Student: A lone histidine sits at one edge of the site on this target, a RelE/ParE family toxin from a Deinococcus type II toxin-antitoxin system. The binder is a nanobody.

The target sequence: MPRKKKPTEPATTPTFEFLVKFDAHAAADLERIDDHATVTAILQQSMGLRTEPLKQGKPLKKALKGYRCVQVTGQHHQIVYRVIKQAENVVIAVVSVHINRDRDANDSAGDRLR

The starting nanobody: QVQLVETGGGLVQAGGSLRLSCATSGFTYDLPLIGWYRQAPGKERELVASIFSSGATNYADSVKGRFTISRDNAKNTISLEMNSLKPDDTAVYYCNILDLNILRLSNWGQGTQVTVSS

Predicted complex (target, then binder):
């Protein structure tokens, strides 16, 4: 059967492709998590970053300016990511997955980078 | 394109054992996470065992200590050894490969039926 007439999709600007990438450090972080439910939740949260990544989480400050942090739903973990706009892509680079030990995780994260 | 073929299912009595095999071809992922999933009638598909490229493994609590995932890179196969099977393990079992570089699962194979009778 012929399909319903194809909808005329606007051929204006190219549609950005949203790509989520774990870098090697983030992949290693994921690997060290022993709890299966936690790993699953992190993967689901990360896949969700393809939708409006700049409206999720909160921006980080100081040494992590330009990065964002989102809480993993139902877990004590946070995902640190940044959004890189390119000509045809939006890349959501996940660079860290870590336990949010304290809500005052005061952004002395610069100390962590040292 | 990734091709996944699951084999090794069957009917076993509770307490029995089965070894599932997954033939994989066509994947070239740098950061693959390979997993076994299962779907019981009326339930959603669930991840029950996974193995990272480093060889590190992860198991759902319901199967931990009874199931063992392993991979043979030379043969491009992934195995799930299932011991002490329970009726609750009855499901269609699927393997899949998650590409961590784009957080995308491969296409699903047909799966292999495991039935555990009481």

How do they meet?

Tutor: The structures and binding effects we discuss all come from prediction, with no laboratory measurement behind them. Numbering runs sequentially along each chain. That histidine, His36, lies against the binder's framework and CDR2. CDR2 also meets the target's Leu30 and Glu31, while CDR3 covers its Val20, Phe22, Leu43 and Met47. Each design is compared with the parent sequence, the best one so far.

Student: Consider F52K in CDR2. Does it raise, lower or preserve binding?

Tutor: It lowers predicted binding. The binder's Phe52 rests on the target's Leu30 and Glu31, whereas with lysine no reliable complex emerges. A flexible, charged chain is probably a poor substitute for that flat ring.

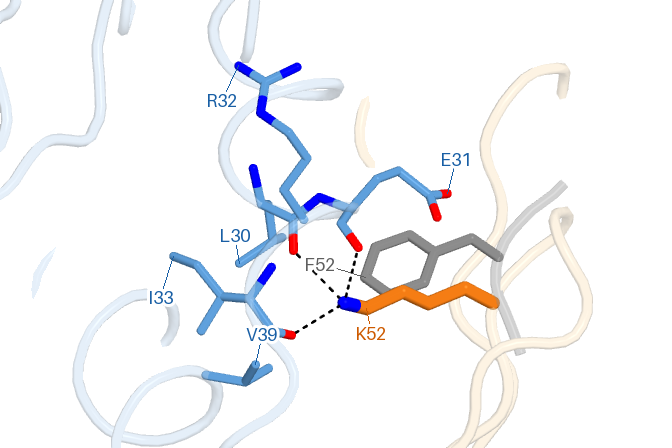
F52K near the target's Leu30 and Glu31, with the old side chain gray, the new one orange and target residues blue. Dashes in these pictures mark polar contacts in a single prediction; the text follows the consensus of the predictions, so the two can differ.

Student: Which direction does affinity move with I102T in CDR3?

Tutor: Upward, by prediction, so this becomes the parent sequence. Ile102 only grazes the target's Val20, while Thr102 forms a backbone-to-backbone hydrogen bond with it. The smaller side chain may let the loop settle against the target's strand.

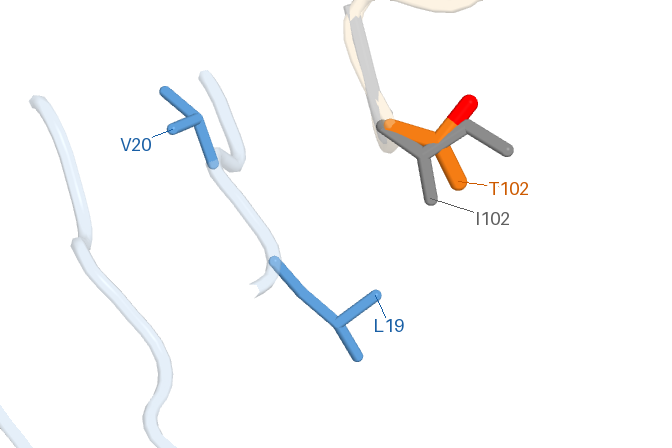
I102T beside the target's Leu19 and Val20.

Student: Would its neighbor L103I be worth keeping?

Tutor: No, predicted binding declines sharply. Leu103 nestles among the target's Val20, Phe22, Ser46 and Met47, and with isoleucine the binder cannot be placed reliably. The two are equally large, so branching nearer the backbone probably spoils the fit.

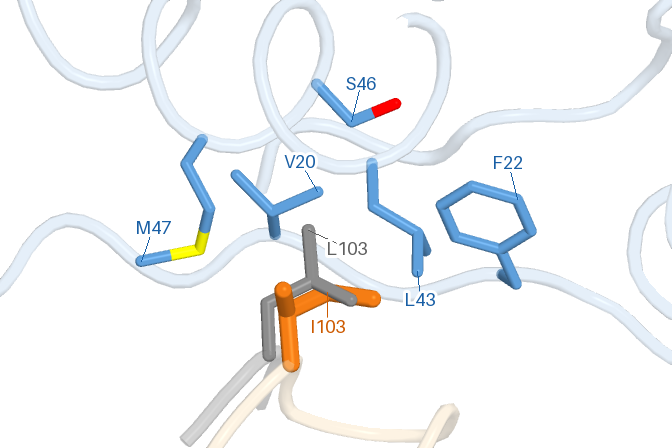
L103I among the target's Val20, Phe22, Leu43, Ser46 and Met47.

Student: Take L105F, also in CDR3. What happens to binding?

Tutor: It is predicted to rise, and the replacement joins the parent sequence. Leu105 has no consistent contact, but phenylalanine reaches the target's Met47, whose sulfur-bearing chain suits an aromatic ring. The binder's Asn101 also gains a hydrogen bond to the target's Lys21.

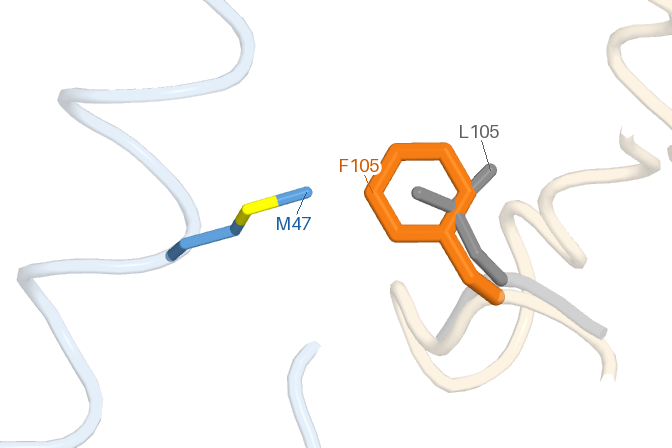
L105F next to the target's Met47.

Student: Which way does affinity go with A56P in CDR2?

Tutor: Far downward, in the prediction. Ala56 sits against the target's Glu31, which proline merely brushes. The binder's Asn58 and Asn101 lose their hydrogen bonds to the target's Asp34 backbone and Lys21, respectively. Proline's rigid ring may distort the loop.

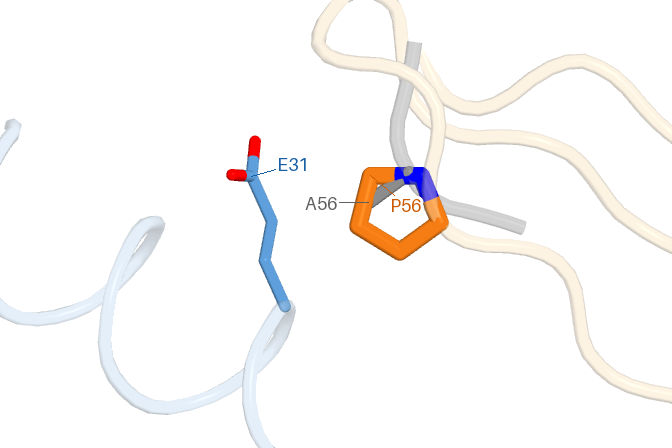
A56P beside the target's Glu31.

Student: If F52L were adopted, would it help binding?

Tutor: No, computed binding falls steeply. Phenylalanine's contact with the target's Leu30 and Glu31 gives way to an uncertain complex. Leucine is hydrophobic too, so that property alone seems insufficient.

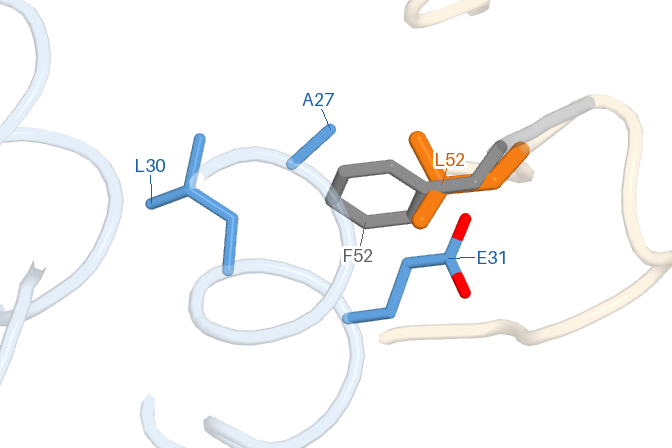
F52L near the target's Ala27, Leu30 and Glu31.

Student: Consider S54T in CDR2. Is binding raised, lowered or preserved?

Tutor: Preserved, as modelled, and the parent sequence keeps serine. Both hydroxyl-bearing residues hydrogen-bond to the target's Glu31. Threonine also leans against it, without evident benefit.

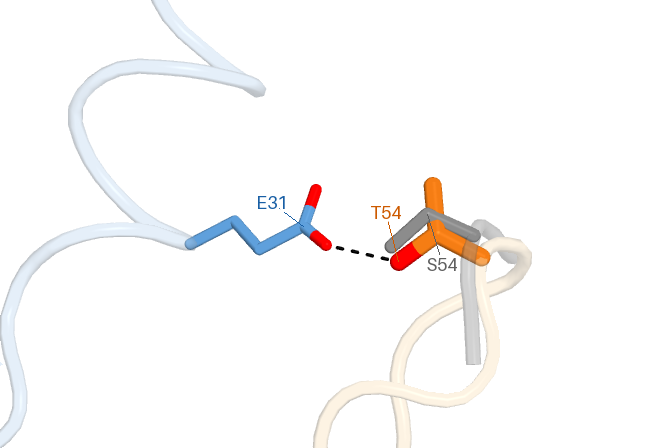
S54T beside the target's Glu31.

Student: Where does affinity move with L31Q in CDR1?

Tutor: Upward, by prediction, and it is carried forward. The binder's Leu31 lies against the target's Ala27, whereas glutamine hydrogen-bonds to the backbone of the target's Phe22. Satisfying a polar group on that strand appears more valuable than a small hydrophobic contact.

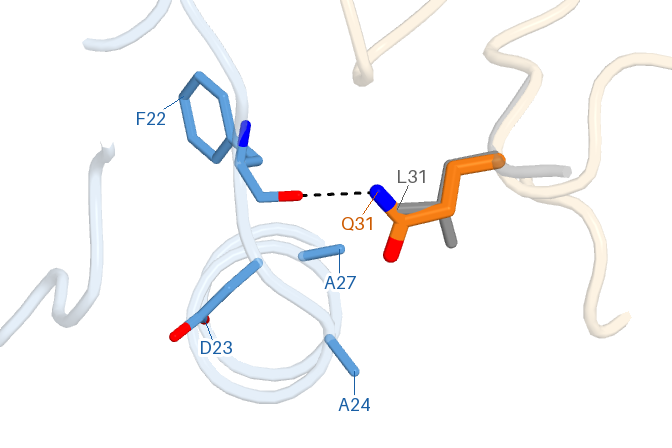
L31Q near the target's Phe22, Asp23, Ala24 and Ala27.

Student: Would L100F in CDR3 be worth adopting?

Tutor: No, predicted binding drops heavily. Leu100 pairs its backbone with that of the target's Phe22, and phenylalanine leaves the binding arrangement unresolved. The bulkier ring may keep the backbones apart.

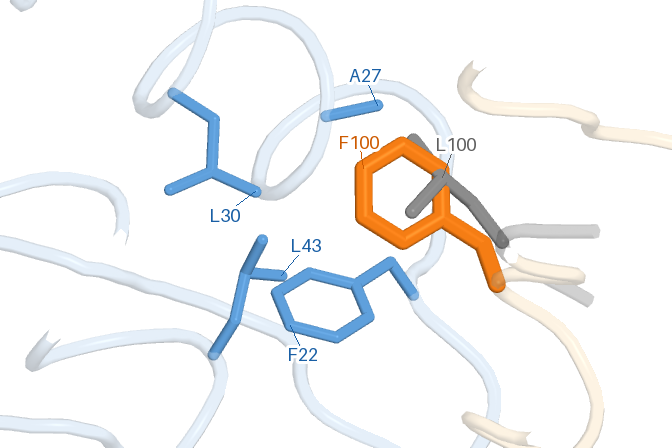
L100F among the target's Phe22, Ala27, Leu30 and Leu43.

Student: Take Y59W in CDR2. What does it do to binding?

Tutor: It lowers predicted binding. Tyrosine and tryptophan both only skim the target's His36, so the contacts offer no explanation.

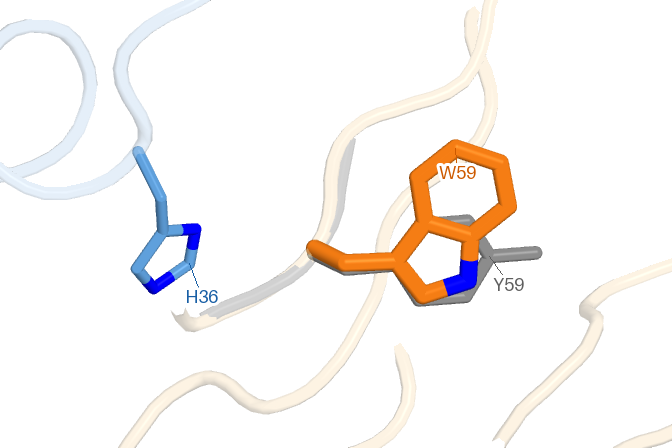
Y59W near the target's His36.

Student: Which direction does affinity take with N101T in CDR3?

Tutor: Steeply downward, as computed. Asn101 hydrogen-bonds to the target's Lys21, while threonine just grazes Lys21 and Val20. The binder's Gln31 also loses its bond to the target's Phe22, suggesting that these neighboring contacts support each other.

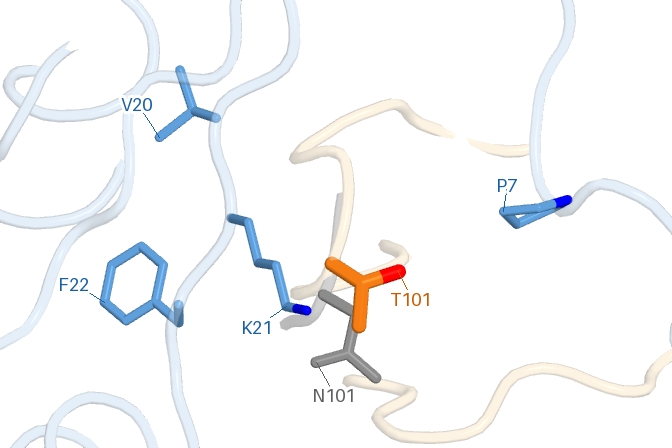
N101T near the target's Val20, Lys21 and Phe22.

Student: If F52K were made in the current parent sequence, would it be worth keeping?

Tutor: No, predicted binding declines greatly. Without the ring against the target's Leu30 and Glu31, there is again no dependable complex. The replacements adopted since do not compensate.

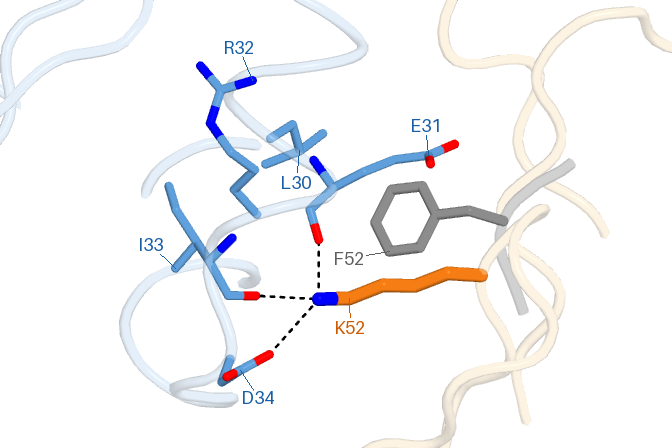
F52K near the target's Leu30, Glu31 and Ile33.

Student: Consider Q31I. Does binding rise, fall or hold?

Tutor: It is predicted to fall a long way. Isoleucine touches the target's Ala27, as leucine did, but cannot supply glutamine's hydrogen bond to the Phe22 backbone. CDR3 loosens too: Asn101, Leu103 and Phe105 lose, respectively, the bond to the target's Lys21, backbone pairing with Val20 and contact with Met47.

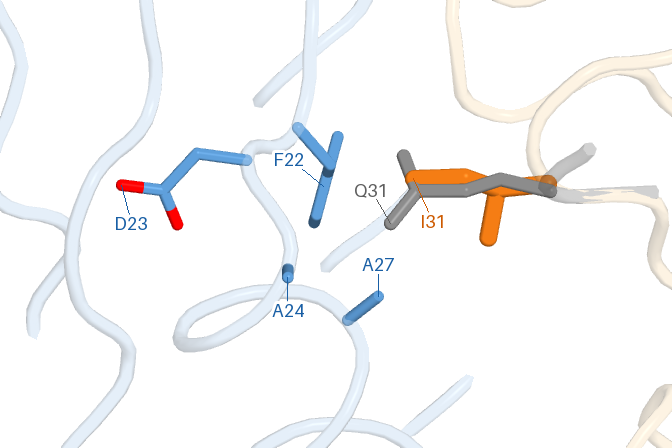
Q31I near the target's Phe22, Ala24 and Ala27.

Student: Which way does affinity move with F52H?

Tutor: Far downward, by prediction. Histidine gives no trustworthy placement where phenylalanine covers the target's Leu30 and Glu31. Together with lysine and leucine, this suggests a need for a ring that is both broad and nonpolar.

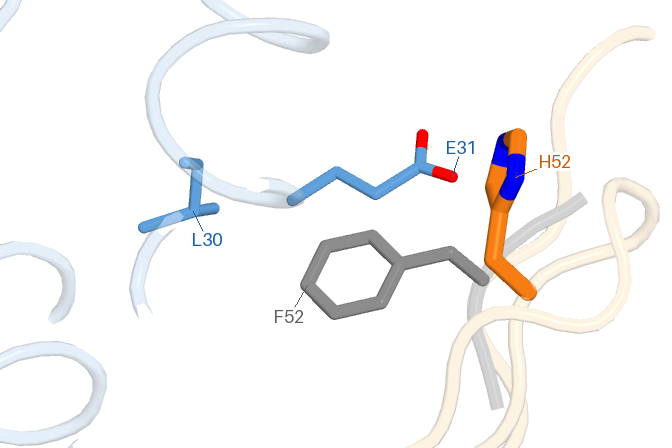
F52H, laid onto the earlier design's pose, beside the target's Leu30 and Glu31.

Student: Would L98F in CDR3 be worth keeping?

Tutor: No, modelled binding declines. Leu98 touches the target's Leu43 and Met47, but phenylalanine retains only Met47. The binder's Thr102 and Leu103 lose their backbone bonds to the target's Val20, and Asn101 loses its bond to Lys21. The added bulk may displace the loop.

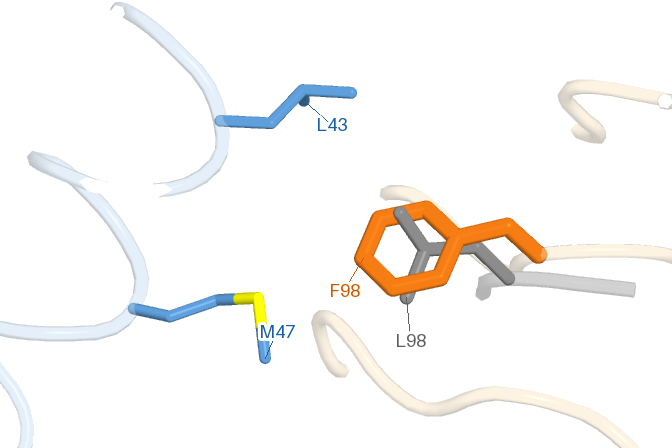
L98F beside the target's Leu43 and Met47.

Student: Take N101E. How does binding respond?

Tutor: Predicted binding falls sharply. Glutamate turns the hydrogen bond with the target's Lys21 into a salt bridge, but the binder's Thr102 and Asn58 lose their bonds to the target's Val20 and His36, respectively. Since threonine also fares poorly, asparagine's particular shape may matter more than charge pairing.

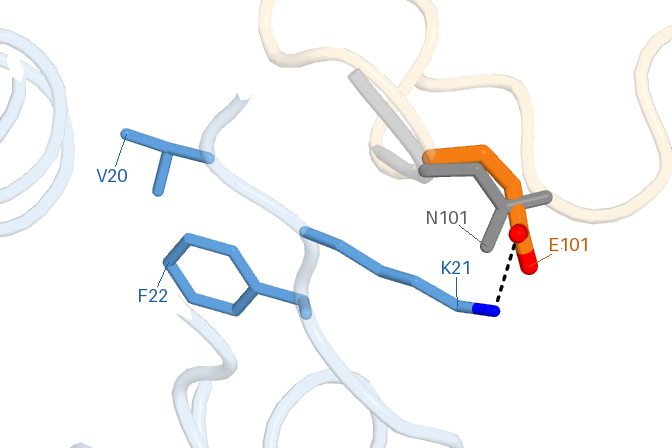
N101E near the target's Val20, Lys21 and Phe22.

Student: Where does affinity go with Y59E?

Tutor: Essentially nowhere, by prediction, so the parent sequence stands. Glutamate, like tyrosine, hardly reaches the target's His36, and this side chain seems peripheral.

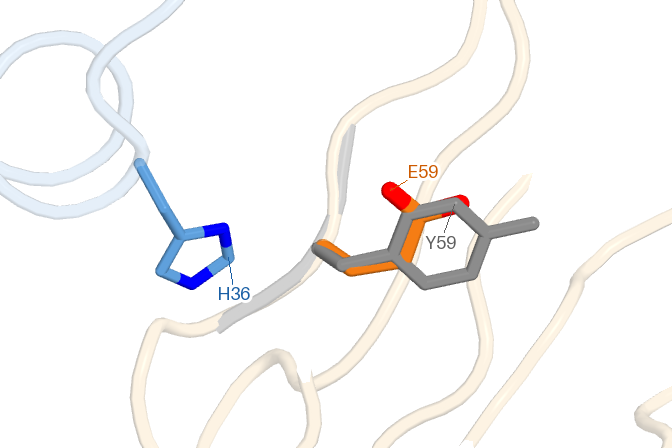
Y59E near the target's His36.

Student: Which design comes out best overall?

Tutor: The one carrying L31Q/I102T/L105F, predicted to bind far better than the start, with a confidently modelled interface.

Its sequence: QVQLVETGGGLVQAGGSLRLSCATSGFTYDQPLIGWYRQAPGKERELVASIFSSGATNYADSVKGRFTISRDNAKNTISLEMNSLKPDDTAVYYCNILDLNTLRFSNWGQGTQVTVSS

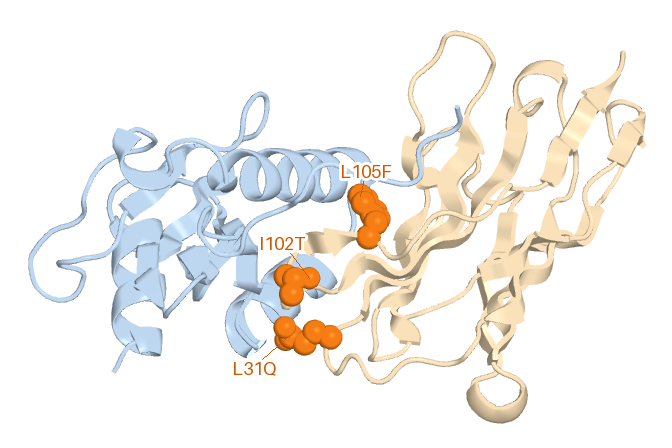
The final complex, with the target pale blue, the binder pale orange and side chains that differ from the start as orange spheres.

Student: So what does this target want from a binder?

Tutor: The predictions favor hydrogen bonds along the target's strand from Val20 to Phe22. The binder supplies them through the backbones of Leu100, Thr102 and Leu103, and through the amide-bearing Gln31 and Asn101. Beside that strand, they favor leucines at binder positions 98, 100 and 103, and phenylalanine at 105 against the target's Met47.

At the target's Leu30 and Glu31, they favor the binder's Phe52, with a small hydroxyl side chain at 54 and alanine at 56. The binder's Leu47, Asn58 and Ala60 hold the target's His36, and its Arg104 pairs with the target's Glu17, though no replacement tests these.

In the binder, the predictions argue against aromatic bulk at 98 or 100, isoleucine at 103, hydrophobic chains at 31, proline at 56, tryptophan at 59, and lysine, leucine or histidine at 52. They also disfavor threonine or glutamate at 101, where even a new salt bridge does not make up for the hydrogen bonds lost elsewhere.